Side-chain replacements in a minibinder against a Chitinophaga outer membrane protein

Target, a Chitinophaga outer membrane protein beta-barrel domain-containing protein: MKIKWLISFFLLCIITKARAQSEFPKGWIFPLEMGQGVVTNFHSDPDLFLATLAFSPQVTVVPGRLRLGLSGGGAFYNKRIYGTGGGRVSLMISKGPKVMESTVLNAQLVGEFLFGTKDQRLVGGGFATEIGHMATISMKAHRDYVWNNWWFSGSLGIHLFKKKAPKLPEL

Starting binder, 74 residues: DDEIDRLEEALQSLALSSSDRRERIIASALGFVLSVVRLVEYVEDGDDDDEEARRRLLSLAFGDWLLGVRLNAD

Predicted starting complex, target first:
């Protein structure tokens, strides 16, 4: 089976499972992002497996439209671990088709700029969608202008904000 | 869904046995995301409190993430 058809089938399955999240509500989110993908320069050099782990606190600055955030964590490729850090912006782009007066799909455009500990300079972004209240899926591409390669990744962000309710209603 | 089960199985098969390195990496990443998407849906629909559900989700997602690293790291 060609991977292109699997990707298409994957997207259809995700769409049917996505829960509508109509708005960027006020406040903060604290995703822990785990990602996998590839580092490539589209030349004869072999593609490298990429794994990422990042903490990306974000705040809604324009409700229903815009979040700004920071990203800090690490990337593993080329048999080495690199630290990464930088900023991101998320824009709600889906004013989505209304189905029974509900937004069916949350769609976000993400931009990121990251610095790496081995002088990586990454500019890129992609698309994201929230699933339920606990998770965000994203697909991203970054250009590393220092090492002249591309990072392509899919990632899952799990929202780590616990109910800080000090009122632990623990019986 | 049987369809999603078949997709997950196909992705795992490609991630483990494909001769194309790029195909293995992509399949691992998609399989990771799909597995956790299904777990999030299960947790959101269940009766578990938010903290236990989040902890379980993190544990399983991190495990799947590590598996991808172990299978695909050079």
């Amino acid at each position: 089976m060609k991977i292109k058809w699997l990707i298409s089938f994957f997207l259809l399955c995700i769409i049917t499972k996505a829960r509508a999240q109509s708005e960027f509500p006020k406040g903060w989110i604290f995703p822990l992002e785990m990602g996998q993908g590839v580092v490539t320069n589209f030349h004869s050099d072999p593609d490298l497996f990429l794994a990422t782990l990042a903490f990306s606190p974000q705040v809604t600055v324009v409700p229903g439209r815009l979040r700004l955030g920071l990203s800090g964590g690490g990337a593993f490729y080329n048999k080495r671990i690199y630290g990464t850090g930088g900023g991101r912006v998320s824009l709600m782009i889906s004013k989505g088709p209304k189905v029974m007066e509900s937004t069916v799909l949350n769609a976000q455009l993400v931009g990121e700029f990251l610095f790496g500990t081995k002088d990586q300079r990454l500019v890129g972004g992609g698309f994201a969608t929230e699933i339920g209240h606990m998770a965000t899926i994203s697909m991203k591409a970054h250009r590393d202008y220092v090492w002249n390669n591309w990072w392509f990744s899919g990632s899952l962000g799990i929202h780590l904000f616990k109910k800080k309710a000090p009122k632990l209603p623990e019986l | 869904d049987d369809e999603i089960d078949r997709l997950e199985e196909a992705l795992q098969s490609l991630a483990l046995s494909s001769s194309d390195r790029r195909e293995r990496i992509i399949a691992s990443a998609l399989g990771f995301v799909l597995s956790v998407v299904r777990l999030v849906e299960y947790v959101e629909d269940g009766d578990d409190d938010d903290e236990e559900a989040r902890r379980r989700l993190l544990s399983l997602a991190f495990g799947d993430w590590l598996l991808g690293v172990r299978l695909n790291a050079d």

The site comprised mostly hydrophobic strand residues of the target, including M34, F49, F76, I137, L156 and I158, and neighbouring loops. Binder helices 2 and 3 lay across this surface, while helix 1 met the target's N-terminal segment. All structures and binding effects here were computed, not measured in a laboratory.

Each variant was compared with the baseline, the best design up to that point, initially the starting binder. Replacements always refer to the binder.

Variant 1. L58F and N72A altered helix 3, where L58 had touched target I158 and L160, and N72 target F49. Their predicted effect was to reduce binding. No reliable pose emerged, so neither a crowded phenylalanine nor the shortened residue 72 could be singled out.

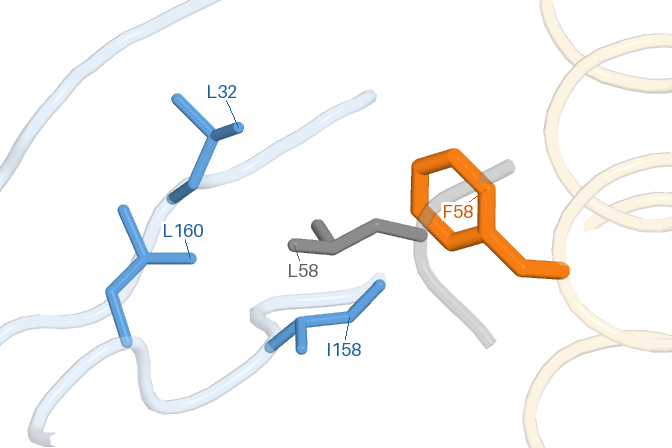
L58F overlaid on the baseline pose near target L32, I158 and L160, with the old side chain gray, the new one orange and target residues blue. Throughout, dashed lines are the polar contacts of just the one model drawn; the description keeps to bonds found in a majority of the models.

Variant 2. A61M and W65F also lay in helix 3. A61 had grazed target M34, L156 and I158; W65 had packed against target M34–Q36 and A51–L53, hydrogen-bonding to the backbone of G35 and T52. The swap left a weaker predicted binder with uncertain placement. Phenylalanine lacks tryptophan's ring NH, but whether that mattered was unresolved.

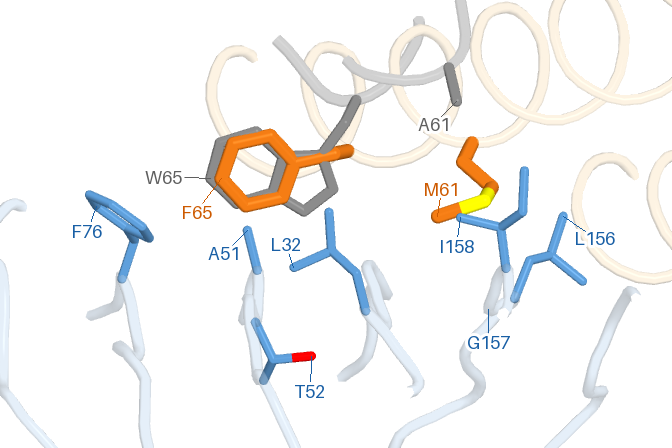
W65F and A61M with target A51, T52, F76, L156 and I158.

Variant 3. L7R changed a helix 1 residue resting on target F9, F10 and C13, and L57I a helix 3 residue on target I158. The pair disfavored binding in the model, and its position was poorly defined. Placing a charge in a hydrophobic contact was a plausible cause.

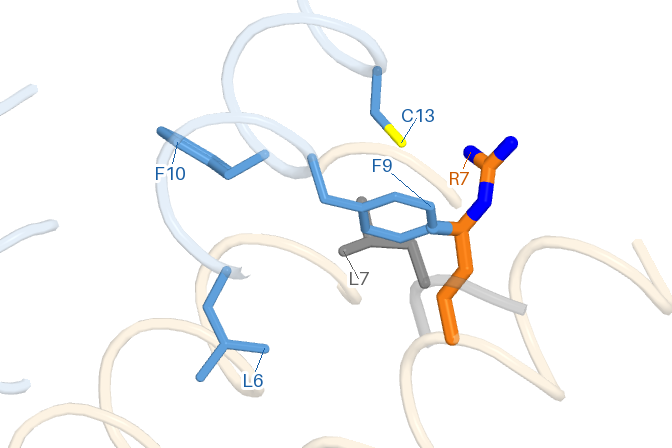
L7R with target L6, F9, F10 and C13.

Variant 4. E51R and R54K were made in helix 3. E51 had no persistent partner, whereas R54 lay against target M134, L160 and F161 and hydrogen-bonded to the H159 backbone. Predicted affinity was reduced, with no dependable pose. Lysine keeps the charge but may not reproduce arginine's reach and flat hydrogen-bonding group.

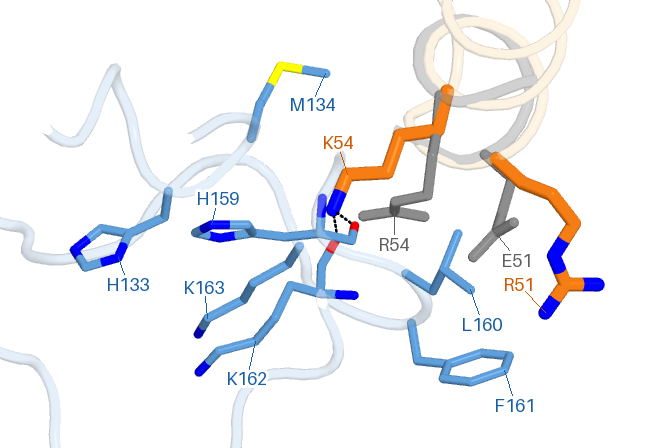
R54K and E51R with target M134 and H159 through K163.

Variant 5. R21E replaced a helix 2 residue hydrogen-bonded to the backbone of target D47, and D50S a helix 3 residue touching target K163. The computed effect was a sharp reduction in binding, without a settled pose. Introducing an acid near target D47 and removing one near K163 could both have been unfavorable.

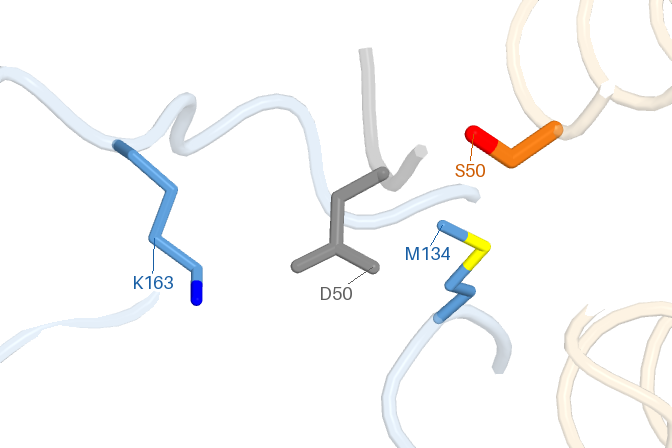
D50S overlaid on the baseline pose near target M134 and K163.

Variant 6. A61M was combined with N72A, changing the light contact with target M34, L156 and I158 and the polar residue on target F49. This gave a much stronger predicted binder, which became the baseline. M61 packed against all three hydrophobic neighbours, and A72 against target F49 and F76. The pose shifted, adding helix 2 contacts with target G35, A135 and I137 and releasing binder E3 and I4. Methionine probably filled spare space while alanine suited the aromatic patch. Each had fared poorly with another partner, so neither earned sole credit.

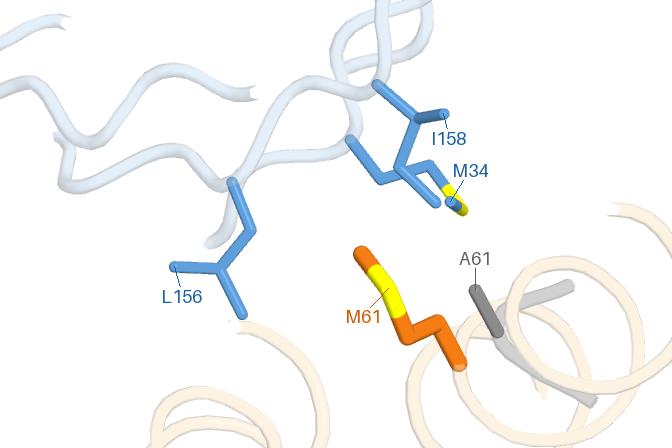
A61M with target M34, L156 and I158.

Variant 7. F32Y added a hydroxyl to the helix 2 ring lying on target M34, G35, Q36 and L156, while E51D shortened a residue without steady contacts. Together they strongly disfavored predicted binding, and no trustworthy pose was found. The hydroxyl may have been buried without a partner.

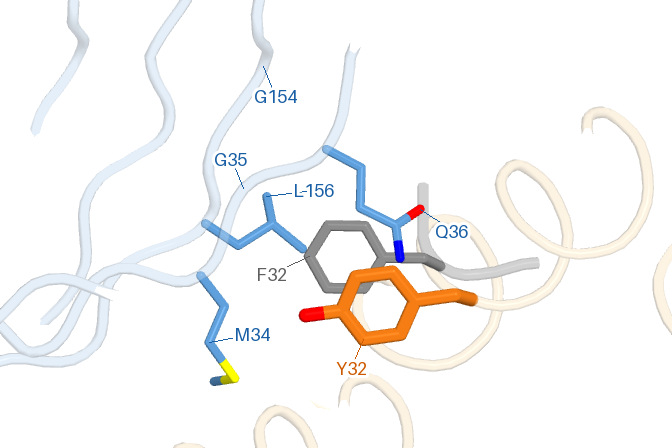
F32Y overlaid on the baseline pose near target M34, G35, Q36, G154 and L156.

Variant 8. E44A removed a helix 2 side chain touching target M100, and W65F replaced the tryptophan hydrogen-bonded to target G35 and T52. Predicted affinity was essentially unchanged, and the baseline was kept. A44 only brushed target L168. F65 lost the hydrogen bonds but retained target M34 and A51–L53. In a shifted pose, binder R24 reached target F49 and binder I25 reached target V38 and D47, perhaps offsetting the losses.

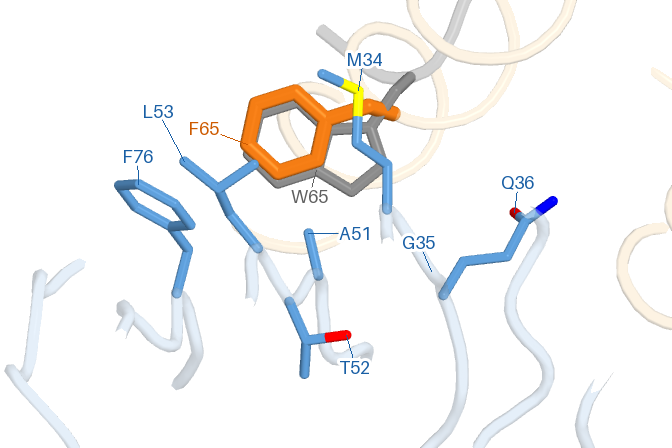
W65F with target M34 through Q36, A51 through L53 and F76.

Variant 9. A29D changed a helix 2 residue in slight contact with target Q36, and E51A one with no regular partner. Their modelled effect was to reduce binding greatly, leaving the placement uncertain. Aspartate so close to the strands may have carried a desolvation cost.

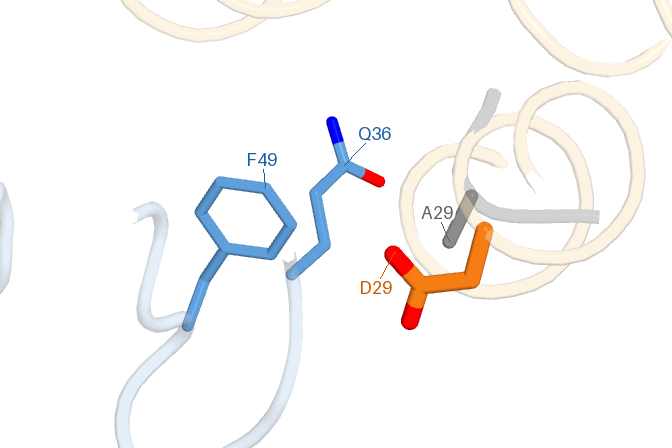
A29D overlaid on the baseline pose near target Q36 and F49.

Variant 10. D48E lengthened a loop residue lacking stable target contacts, and L57A truncated the leucine on target I158. The swap produced a much weaker predicted binder with no reliable pose. Lost hydrophobic bulk at 57 was a possible reason, although the loop change was not tested separately.

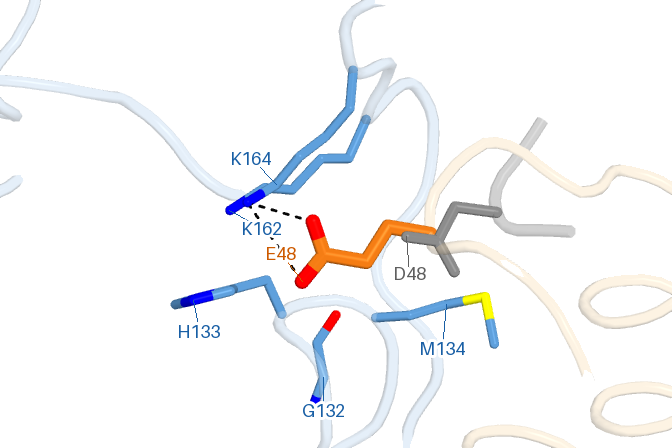
D48E with target G132, H133, M134, K162 and K164.

Variant 11. R21I removed a positive charge that now sat near target K79, and F32M replaced the ring on target M34–Q36 and L156. The pair strongly disfavored computed binding, and the pose was unresolved. Any relief of repulsion may have been outweighed by losing the flat aromatic surface.

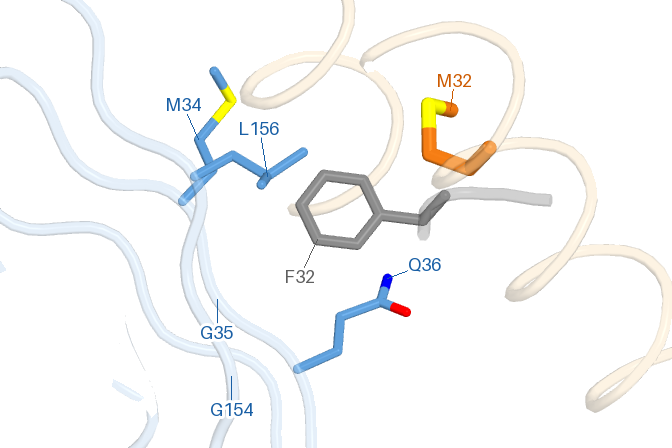
F32M overlaid on the baseline pose near target M34, G35, Q36, G154 and L156.

Variant 12. L57M and L58M replaced two leucines that both rested on target I158. Predicted affinity fell steeply. M58 touched target I158 and L160, but M57 had no steady partner. Binder V43 gained target M134, while binder W65 lost its packing and backbone hydrogen bond with target Q36. A branched side chain may hold position 57 better than flexible methionine.

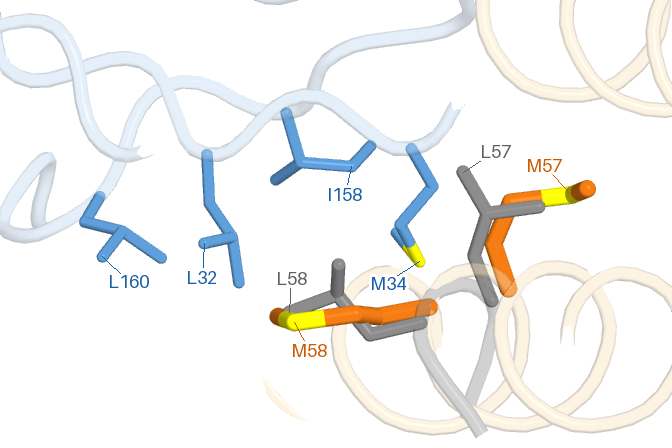
L58M and L57M with target L32, M34, I158 and L160.

Variant 13. F32L and V36Y altered helix 2, where F32 had covered target M34–Q36 and L156, and V36 target I137 and L156. The expected effect was reduced binding. L32 touched only target Q36 and G154, while Y36 added target S155. The pose moved, bringing helix 1 onto target L6, F9 and F10 but separating binder I25 and L39 from strand partners. The redistributed bulk may have fitted the strands less well.

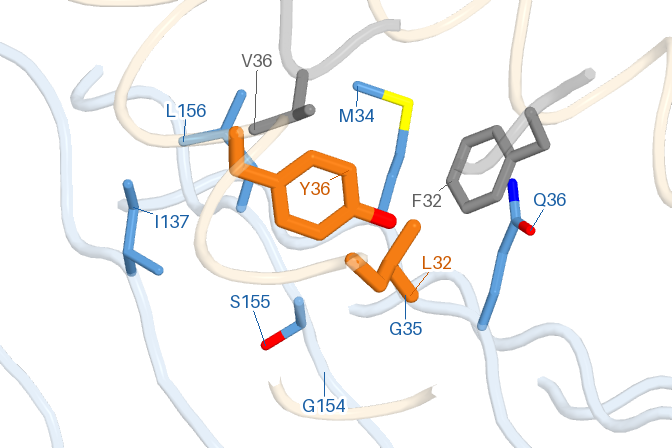
V36Y and F32L with target M34, Q36, I137 and G154 through L156.

Variant 14. W65L and V69F changed the helix 3 residues on target M34–Q36 and A51–L53, and on target F76, respectively. The swap left a far weaker predicted binder that could not be placed with confidence. Since phenylalanine had been tolerated at 65 in variant 8, loss of the ring or crowding at 69 seemed likelier than lost hydrogen bonds.

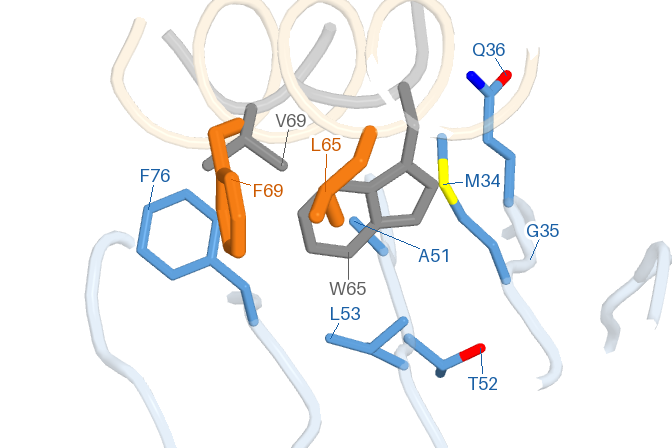
W65L and V69F with target M34, Q36, A51 through L53 and F76.

Variant 15. F32H put a polar ring on target M34–Q36 and L156, and E44A removed the side chain touching target M100. These replacements heavily disfavored predicted binding and yielded no clear pose. E44A had appeared in a neutral pair, suggesting that histidine was poorly suited to this largely nonpolar contact.

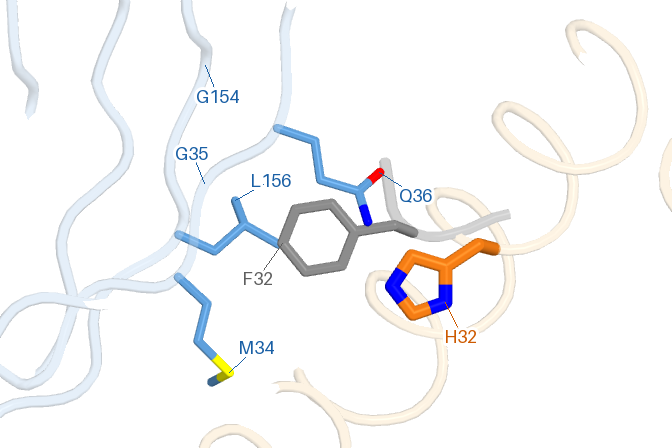
F32H overlaid on the baseline pose near target M34, G35, Q36, G154 and L156.

Variant 16. I25W enlarged the helix 2 residue on target F49, and F32L again replaced the ring over target M34–Q36 and L156. Computed affinity was greatly reduced, with no dependable pose. Tryptophan may have been too large, compounding the loss of phenylalanine.

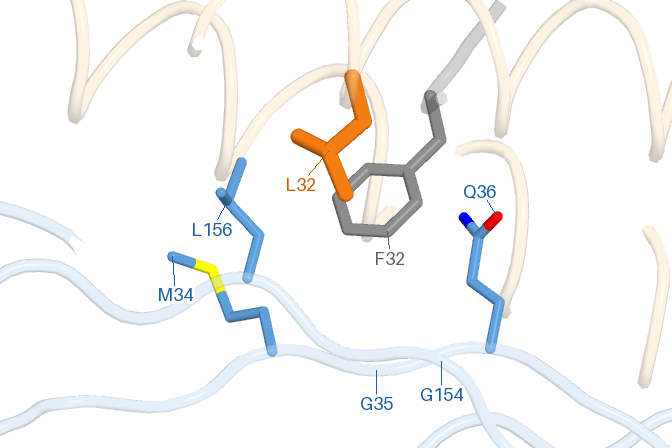
F32L with target M34, G35, Q36, G154 and L156.

Variant 17. V43S changed a helix 2 contact with target I131, and G68E a helix 3 residue that skimmed target Q36 and F49. The predicted effect was a large loss of binding, with the pose undetermined. Serine offers less hydrophobic surface, and glutamate may not have fitted where glycine had.

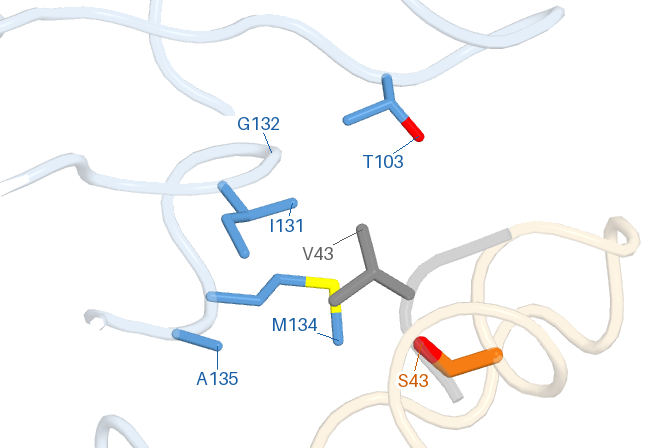
V43S overlaid on the baseline pose near target I131, G132, M134 and A135.

Variant 18. L57I altered the contact with target I158, and W65F the one with target M34–Q36 and A51–L53. The swap gave a stronger predicted binder, which became the baseline. I57 touched both target M134 and I158, and F65 retained target M34 and A51–L53. As the pose shifted, binder F32 left target M34–Q36 for G154, and binder R24 and I25 gained target F49 and V38. Comparison with variant 8 suggested that isoleucine's wider contact helped, although that variant also carried E44A.

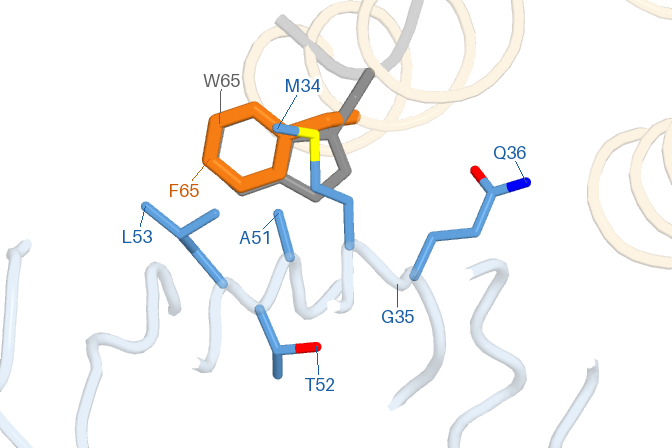
W65F with target M34 through Q36 and A51 through L53.

The best design carried L57I, A61M, W65F and N72A, and was predicted to bind far better than the start, with a confidently modelled interface.

Final binder: DDEIDRLEEALQSLALSSSDRRERIIASALGFVLSVVRLVEYVEDGDDDDEEARRRILSLMFGDFLLGVRLAAD

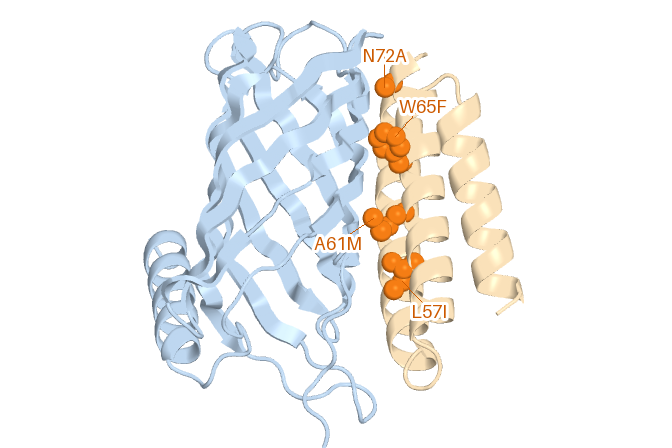
The final complex, with the target pale blue, the binder pale orange and side chains differing from the start as orange spheres.

Overall, the predictions favored hydrophobic packing by helices 2 and 3; helix 1 made no final contacts. In helix 3, they favored branched residues at 57 and 58 on target I158, methionine at 61 among target M34, L156 and I158, an aromatic ring at 65 on target M34 and A51–L53, and small nonpolar residues at 69 and 72 by target F76. Binder R54 supplied a hydrogen bond to the target H159 backbone. In helix 2, they favored keeping F32 over target G154–L156 and aliphatic residues at 25, 36, 39 and 43.

The predictions argued against replacing binder F32 or R54, introducing charge at 29 or 68, adding large rings at 25, 36, 58 or 69, and using alanine or methionine at 57. These inferences all came from paired replacements, and context mattered: each of the four retained replacements had also appeared in a variant predicted to bind worse.